A lone tryptophan, set in a loop rich in aspartate and glutamate, marked the binding site on this acyl carrier protein from Micromonospora. The binder was an antibody Fv, with residues numbered sequentially along each chain. All structures and changes in binding described here came from computation, and none was measured.

Target sequence: MNEIIADLMKVVTDITEGEVQPDPAQTGDDSIRNLGLNSLRMLNFLVTVEDMFGIEWEDDLPESVLGSFEQMARYITEQRDVQYA

Starting design: VH: EVQLQESGPSLVKPSQTLSLTCSVTGDPFFPIKWSWIRKFPGNKLEYMGYIRINGKTFYHPSLKSRISITRDTSKNQHYLQLSSVTTEDTATYYCANLAYGYWGEGTLVTVSA VL: DIVLTQSPATLSVTPGDSVSLSCRASQSVKSKLHWYQQKSHESPRLLIKYASTLMSGIPSRFSGSGSGTDFTLSINSVETEDFGMYFCQQSYTKLTTFGGGTKLEIK

On the target, the tryptophan was Trp57, in the loop from Glu56 to Leu61. Neighbouring helices presented hydrophobic Met42, Leu43, Leu46 and Val47, along with Glu50 and Glu63. Each step made one mutation in the working design, the best found up to that point.

## Step 1: heavy P31S

Heavy Pro31, in CDR-H1, had no steady contact with the target. The prediction was that replacing it with serine would compromise binding. Ser31 made no lasting contact either, although heavy Asn54 now met target Glu50. These contacts did not explain the loss, and proline was kept.

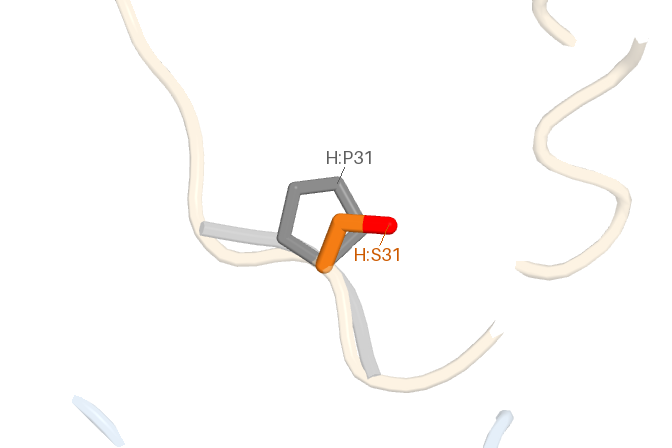
Heavy P31S, with no target residue near enough to draw; close-ups show the old side chain in gray, the new in orange and target residues in blue. In every panel, a dashed line is a polar contact in that particular model; the text goes by what most predictions agree on, which may be fewer bonds.

## Step 2: heavy F30Y

Heavy Phe30, which rested against target Met42, was changed to tyrosine. This was judged a large loss for predicted binding and was dropped. The complex could no longer be modelled reliably, so the new contacts were unknown. The added hydroxyl may have been hard to accommodate against a largely nonpolar helix face.

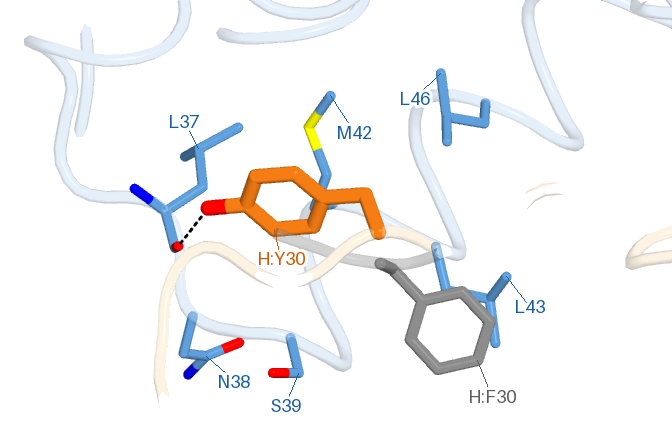
Heavy F30Y among target Ser39, Met42, Leu43 and Leu46.

## Step 3: heavy F29S

Heavy Phe29 lay against target Met42 and Glu63 and was replaced by serine. The mutant looked like a major setback for computed binding, and Phe29 stayed. No dependable binding arrangement emerged. A small polar side chain presumably could not replace the surface that the phenyl ring had buried.

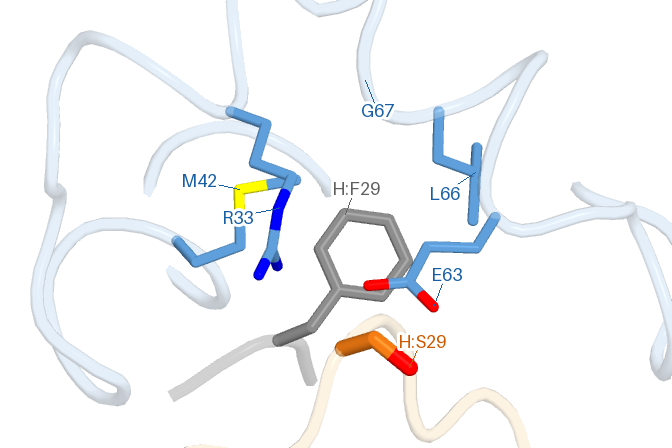
Heavy F29S beside target Arg33, Met42, Glu63, Leu66 and Gly67.

## Step 4: heavy Y100R

Heavy Tyr100, in CDR-H3, hydrogen-bonded to the backbone of target Leu61. With arginine in its place, the modelled interface was plausibly more stable, and the mutant became the working design.

Arg100 lay along target Glu63 and formed a salt bridge with it. Heavy Phe29 also reached target Gly67, and heavy Phe30 reached Leu46. A long, positive side chain probably suited this acidic edge of the site better than a neutral ring.

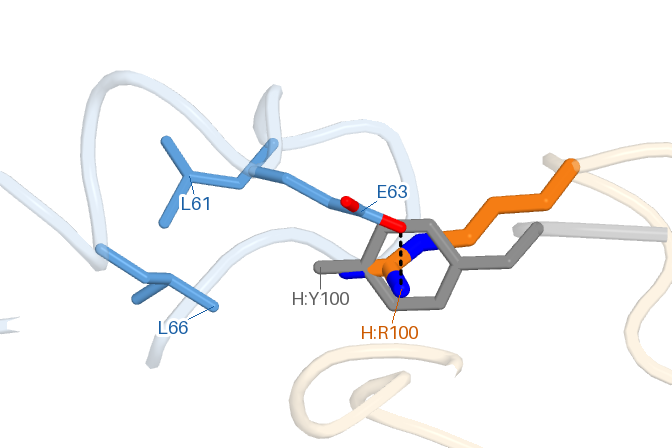
Heavy Y100R near target Leu61, Glu63 and Leu66.

## Step 5: heavy R100W

Heavy Arg100, now paired with target Glu63, was exchanged for tryptophan. The mutant was predicted to bind less tightly and was set aside. The indole still touched Glu63 but could not form a salt bridge, which was the likely cost. Heavy Phe29 lost Glu63 and heavy Phe30 lost Leu46, while a bridge from heavy Lys56 to target Glu56 failed to compensate.

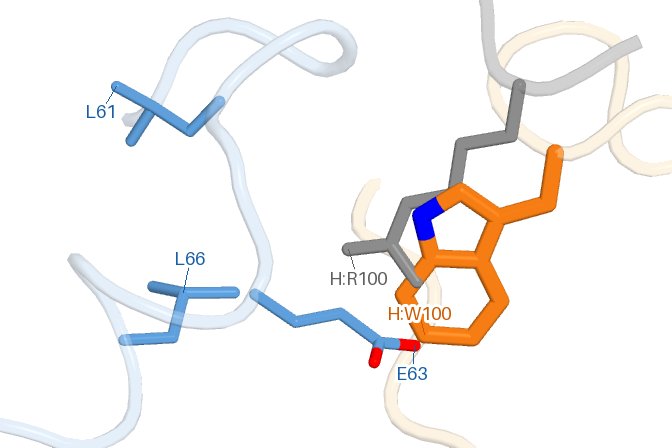
Heavy R100W near target Leu61, Glu63 and Leu66.

## Step 6: heavy I53P

Heavy Ile53, in CDR-H2, sat against target Leu43 and Leu46 and was mutated to proline. The model suggested that this left affinity far lower than before, and the mutation was discarded. The binder could not be placed on the target with confidence. Proline may have both shortened the reach toward the leucines and distorted the loop.

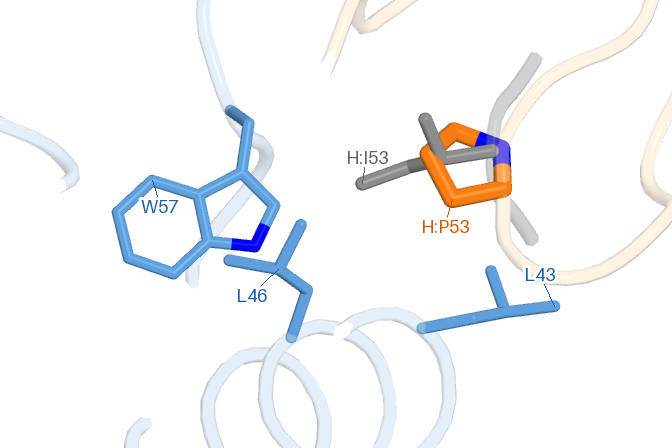
Heavy I53P facing target Leu43, Leu46 and Trp57.

## Step 7: heavy I53F

The same isoleucine, in contact with target Leu43 and Leu46, was next changed to phenylalanine. Binding was expected to be severely compromised, so Ile53 remained. The ring touched both leucines and also Val47, Glu50 and Trp57. Wider contact evidently did not mean better fit, and the space may have suited a compact, branched side chain.

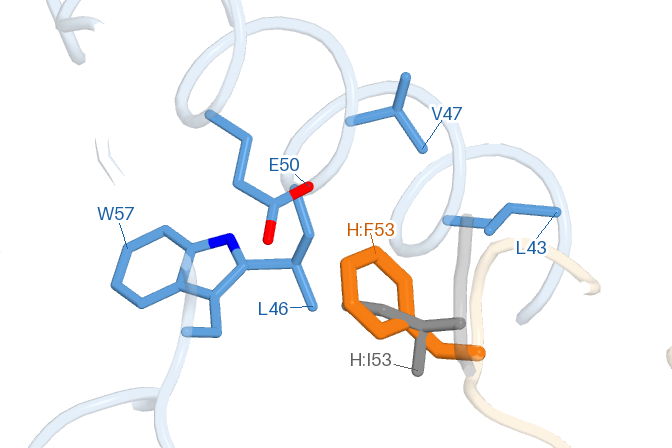
Heavy I53F facing target Leu43, Leu46, Val47, Glu50 and Trp57.

## Step 8: light K94E

Light Lys94, in CDR-L3, made no consistent contact with the target and was changed to glutamate. This registered as a gain for predicted binding and joined Y100R in the working design.

Glu94 also stayed clear of the target, but heavy Tyr102 gained a hydrogen bond to target Glu63. Simple attraction was an unlikely cause, since the mutation added negative charge to the binder of an acidic protein. An indirect adjustment of CDR-H3 was possible but unproven.

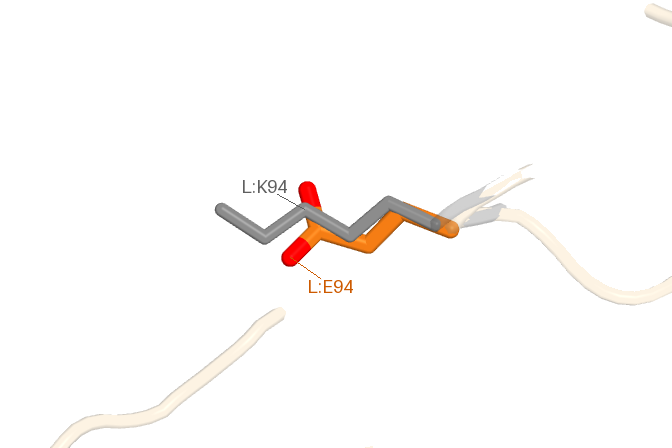
Light K94E, with no target residue close enough to draw.

## Step 9: heavy P31G

Heavy Pro31, still without a steady target contact, was replaced by glycine. In the prediction the mutant looked essentially neutral, and it was not adopted. Gly31 gained no contact. Heavy Arg100 kept its salt bridge but traded close packing against target Glu63 for a hydrogen bond to the Leu61 backbone. Proline's rigidity thus seemed dispensable, leaving the serine result unexplained.

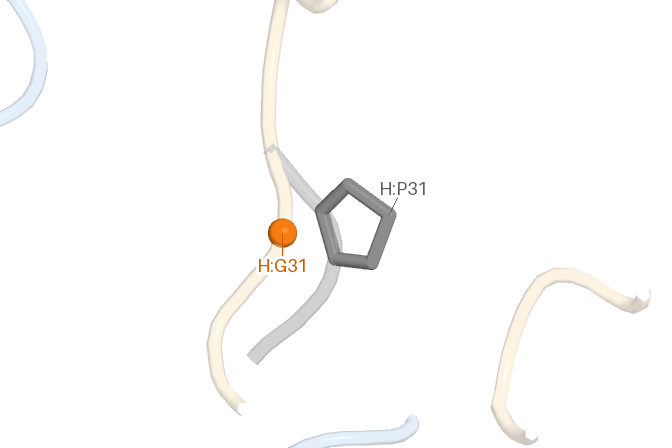
Heavy P31G, with no target residue close enough to draw.

## Step 10: heavy I32Y

Heavy Ile32 lay along target Trp57, Glu58 and Asp59 and was changed to tyrosine. The computed interface was plausibly much less stable, and isoleucine was retained.

Tyr32 kept Trp57 and Asp59, left Glu58 and extended to Leu46 and Leu66. Heavy Phe30 lost target Ser39, heavy Tyr102 lost its bond to Glu63, and heavy Arg100 shifted toward the Leu61 backbone. The larger ring probably crowded the space between loop and helices.

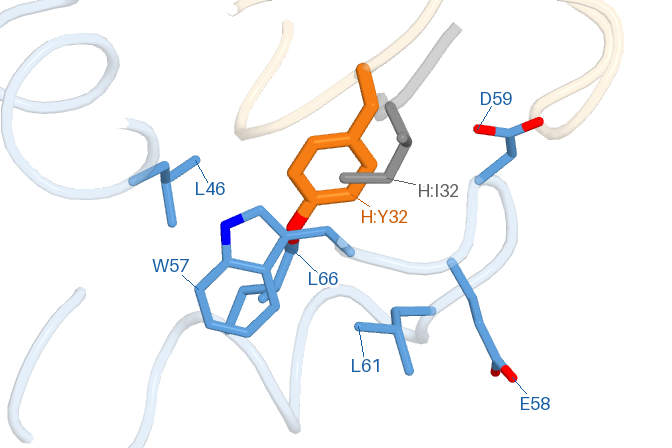
Heavy I32Y among target Leu46, Trp57, Glu58, Asp59 and Leu66.

## Step 11: heavy N54G

Heavy Asn54, which touched target Val47, was reduced to glycine. The mutant was predicted to hold the target less tightly and was not kept. Gly54 only grazed Leu43 and Val47. Heavy Arg100 and Tyr102 both let go of target Glu63, the arginine bonding to the Leu61 backbone instead. Removing the side chain may have let the binder shift across the site.

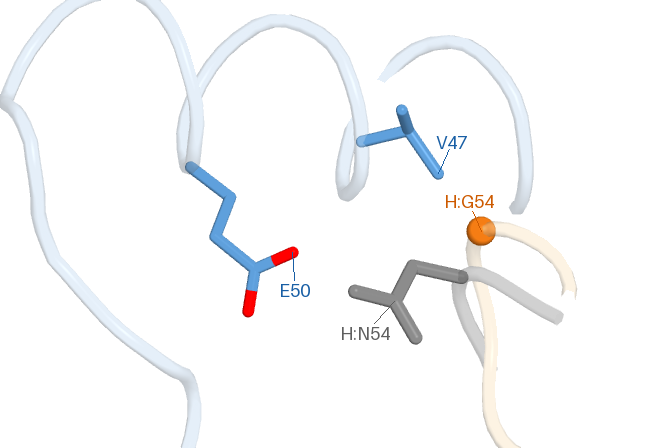
Heavy N54G near target Val47 and Glu50.

## Step 12: heavy R100W

Tryptophan was again substituted for heavy Arg100, the salt-bridge partner of target Glu63, this time with light Glu94 present. The model indicated lower affinity, and arginine stayed. Trp100 touched target Pro62 and Glu63, while heavy Phe29 lost Arg33, Met42 and Glu63. In both backgrounds, aromatic bulk appeared a poor substitute for the charge pair.

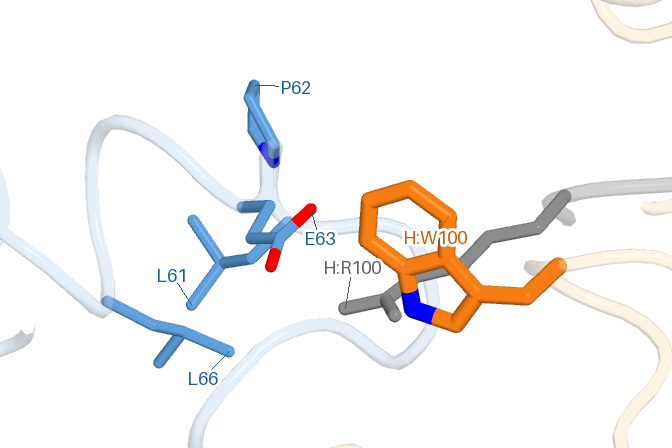
Heavy R100W near target Leu61, Pro62, Glu63 and Leu66.

## Step 13: heavy I53F

Heavy Ile53, by now touching target Trp57 as well as Leu43 and Leu46, was again changed to phenylalanine. Binding was expected to suffer, though less severely than in step 7, and the mutation was rejected.

The ring again spread to Val47 and Glu50. Heavy Lys56 bridged to target Glu56, but heavy Asn54, Ala99 and Tyr102 lost Val47, Asp60 and Glu63, respectively. The extra bulk seemed to displace other parts of the binder.

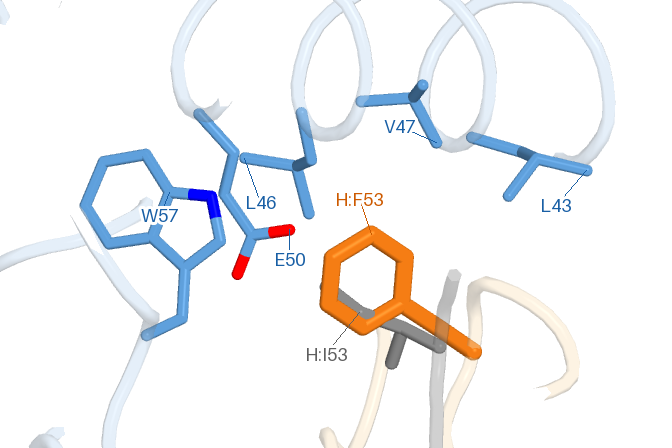
Heavy I53F facing target Leu43, Leu46, Val47, Glu50 and Trp57.

## Step 14: heavy K56R

Heavy Lys56, which had no stable target contact in the working design, was changed to arginine. This made no clear difference to predicted binding, and lysine was kept. Arg56 formed a salt bridge with target Glu56. The pair may have been too exposed to water to add much.

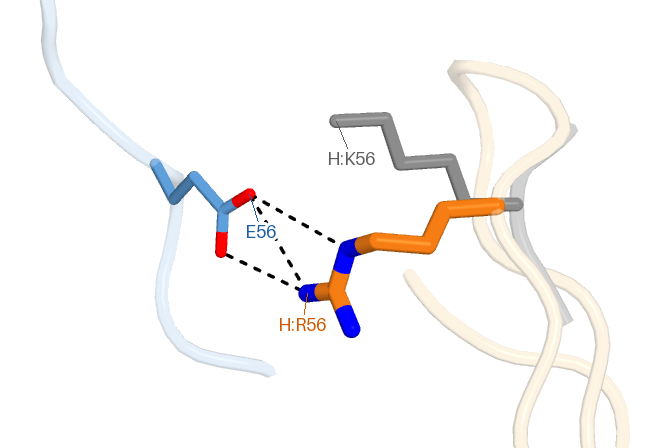
Heavy K56R next to target Glu56.

## Step 15: heavy N54F

Heavy Asn54, adjoining target Val47, was replaced by phenylalanine. The mutant looked far weaker in the model and was abandoned. Phe54 contacted target Leu43, Leu46, Val47, Glu50 and Trp57, and heavy Arg52 gained a bridge to Glu56. However, heavy Ile53 lost Leu46 and heavy Thr73 lost Leu43. The ring apparently competed for the patch that Ile53 already served.

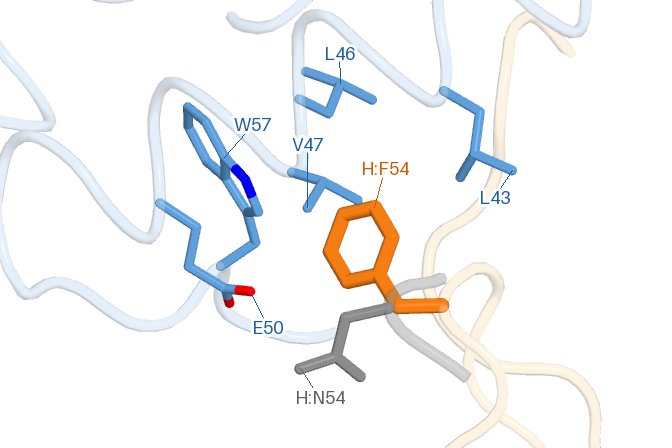
Heavy N54F facing target Leu43, Leu46, Val47, Glu50 and Trp57.

## Step 16: heavy F30V

Heavy Phe30, now against target Ser39, Met42 and Leu46, was changed to valine. The modelled interface was plausibly as stable as before, and the working design was unchanged. Val30 touched Ser39 and Leu43. The backbone of heavy Ile32 gained a hydrogen bond to target Asp59, while heavy Asn54 lost Val47. The new bond may have offset the loss of the ring.

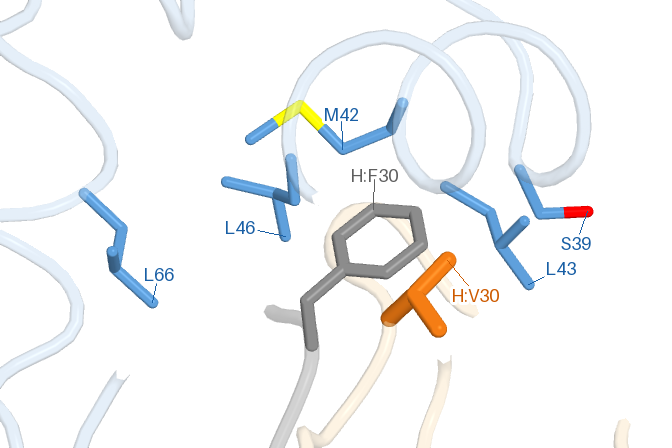
Heavy F30V among target Ser39, Met42, Leu43 and Leu46.

## Step 17: heavy F30L

Leucine was then placed at heavy position 30, where phenylalanine met target Ser39, Met42 and Leu46. The mutant was predicted to bind less tightly and was dropped. Leu30 touched only Leu43. Heavy Tyr102 lost its bond to target Glu63, although heavy Arg100 gained one to the Leu61 backbone. Since the smaller valine was tolerated, shape probably mattered more than size alone.

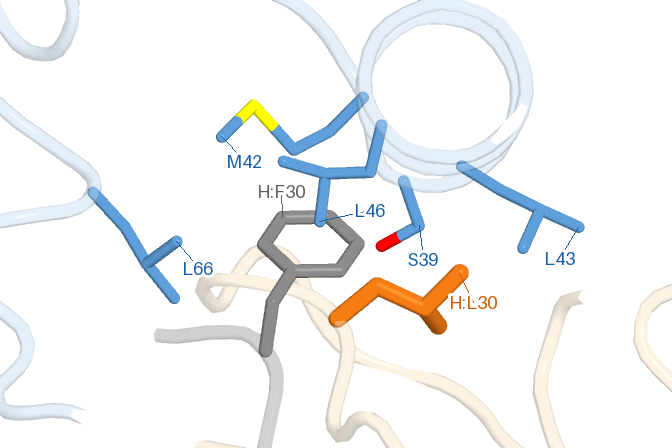
Heavy F30L among target Ser39, Met42, Leu43 and Leu46.

## The resulting design

The best design carried heavy Y100R and light K94E. Its predicted binding was far better than that of the starting design, although the interface was modelled with only moderate confidence.

Final design: VH: EVQLQESGPSLVKPSQTLSLTCSVTGDPFFPIKWSWIRKFPGNKLEYMGYIRINGKTFYHPSLKSRISITRDTSKNQHYLQLSSVTTEDTATYYCANLARGYWGEGTLVTVSA VL: DIVLTQSPATLSVTPGDSVSLSCRASQSVKSKLHWYQQKSHESPRLLIKYASTLMSGIPSRFSGSGSGTDFTLSINSVETEDFGMYFCQQSYTELTTFGGGTKLEIK

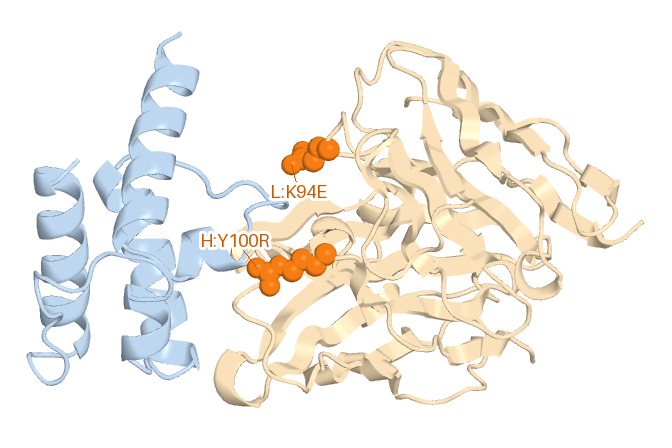
The final complex, with the target in pale blue, the binder in pale orange and the side chains that differ from the start as orange spheres.

The predictions favored closely fitted hydrophobic side chains against the target's helices and Trp57. Heavy Phe29 covered Met42 and its surroundings, heavy Ile32 followed the loop, and heavy Ile53 met Leu43, Leu46 and Trp57. Heavy position 30 accepted phenylalanine or valine, and position 54 did better with asparagine than with glycine or phenylalanine.

At the acidic rim, the predictions favored arginine at heavy position 100 opposite target Glu63, with heavy Tyr102 bonding to the same residue. Heavy Arg52 paired with Glu50, heavy Lys33 and Ala99 met Asp59, and light Tyr50 bonded to Asp60, though none of these was tested by mutation. Glutamate was preferred at light position 94 without direct contact, whereas an added bridge to target Glu56 brought no clear benefit.

The changes to avoid, by these predictions, were aromatic rings at heavy 32, 53 and 54, tryptophan at 100, serine at 29 or 31, tyrosine or leucine at 30, proline at 53 and glycine at 54. Overall, the computed preference was for a snug nonpolar core and a well-placed positive charge at Glu63, rather than for larger side chains that touched more of the target.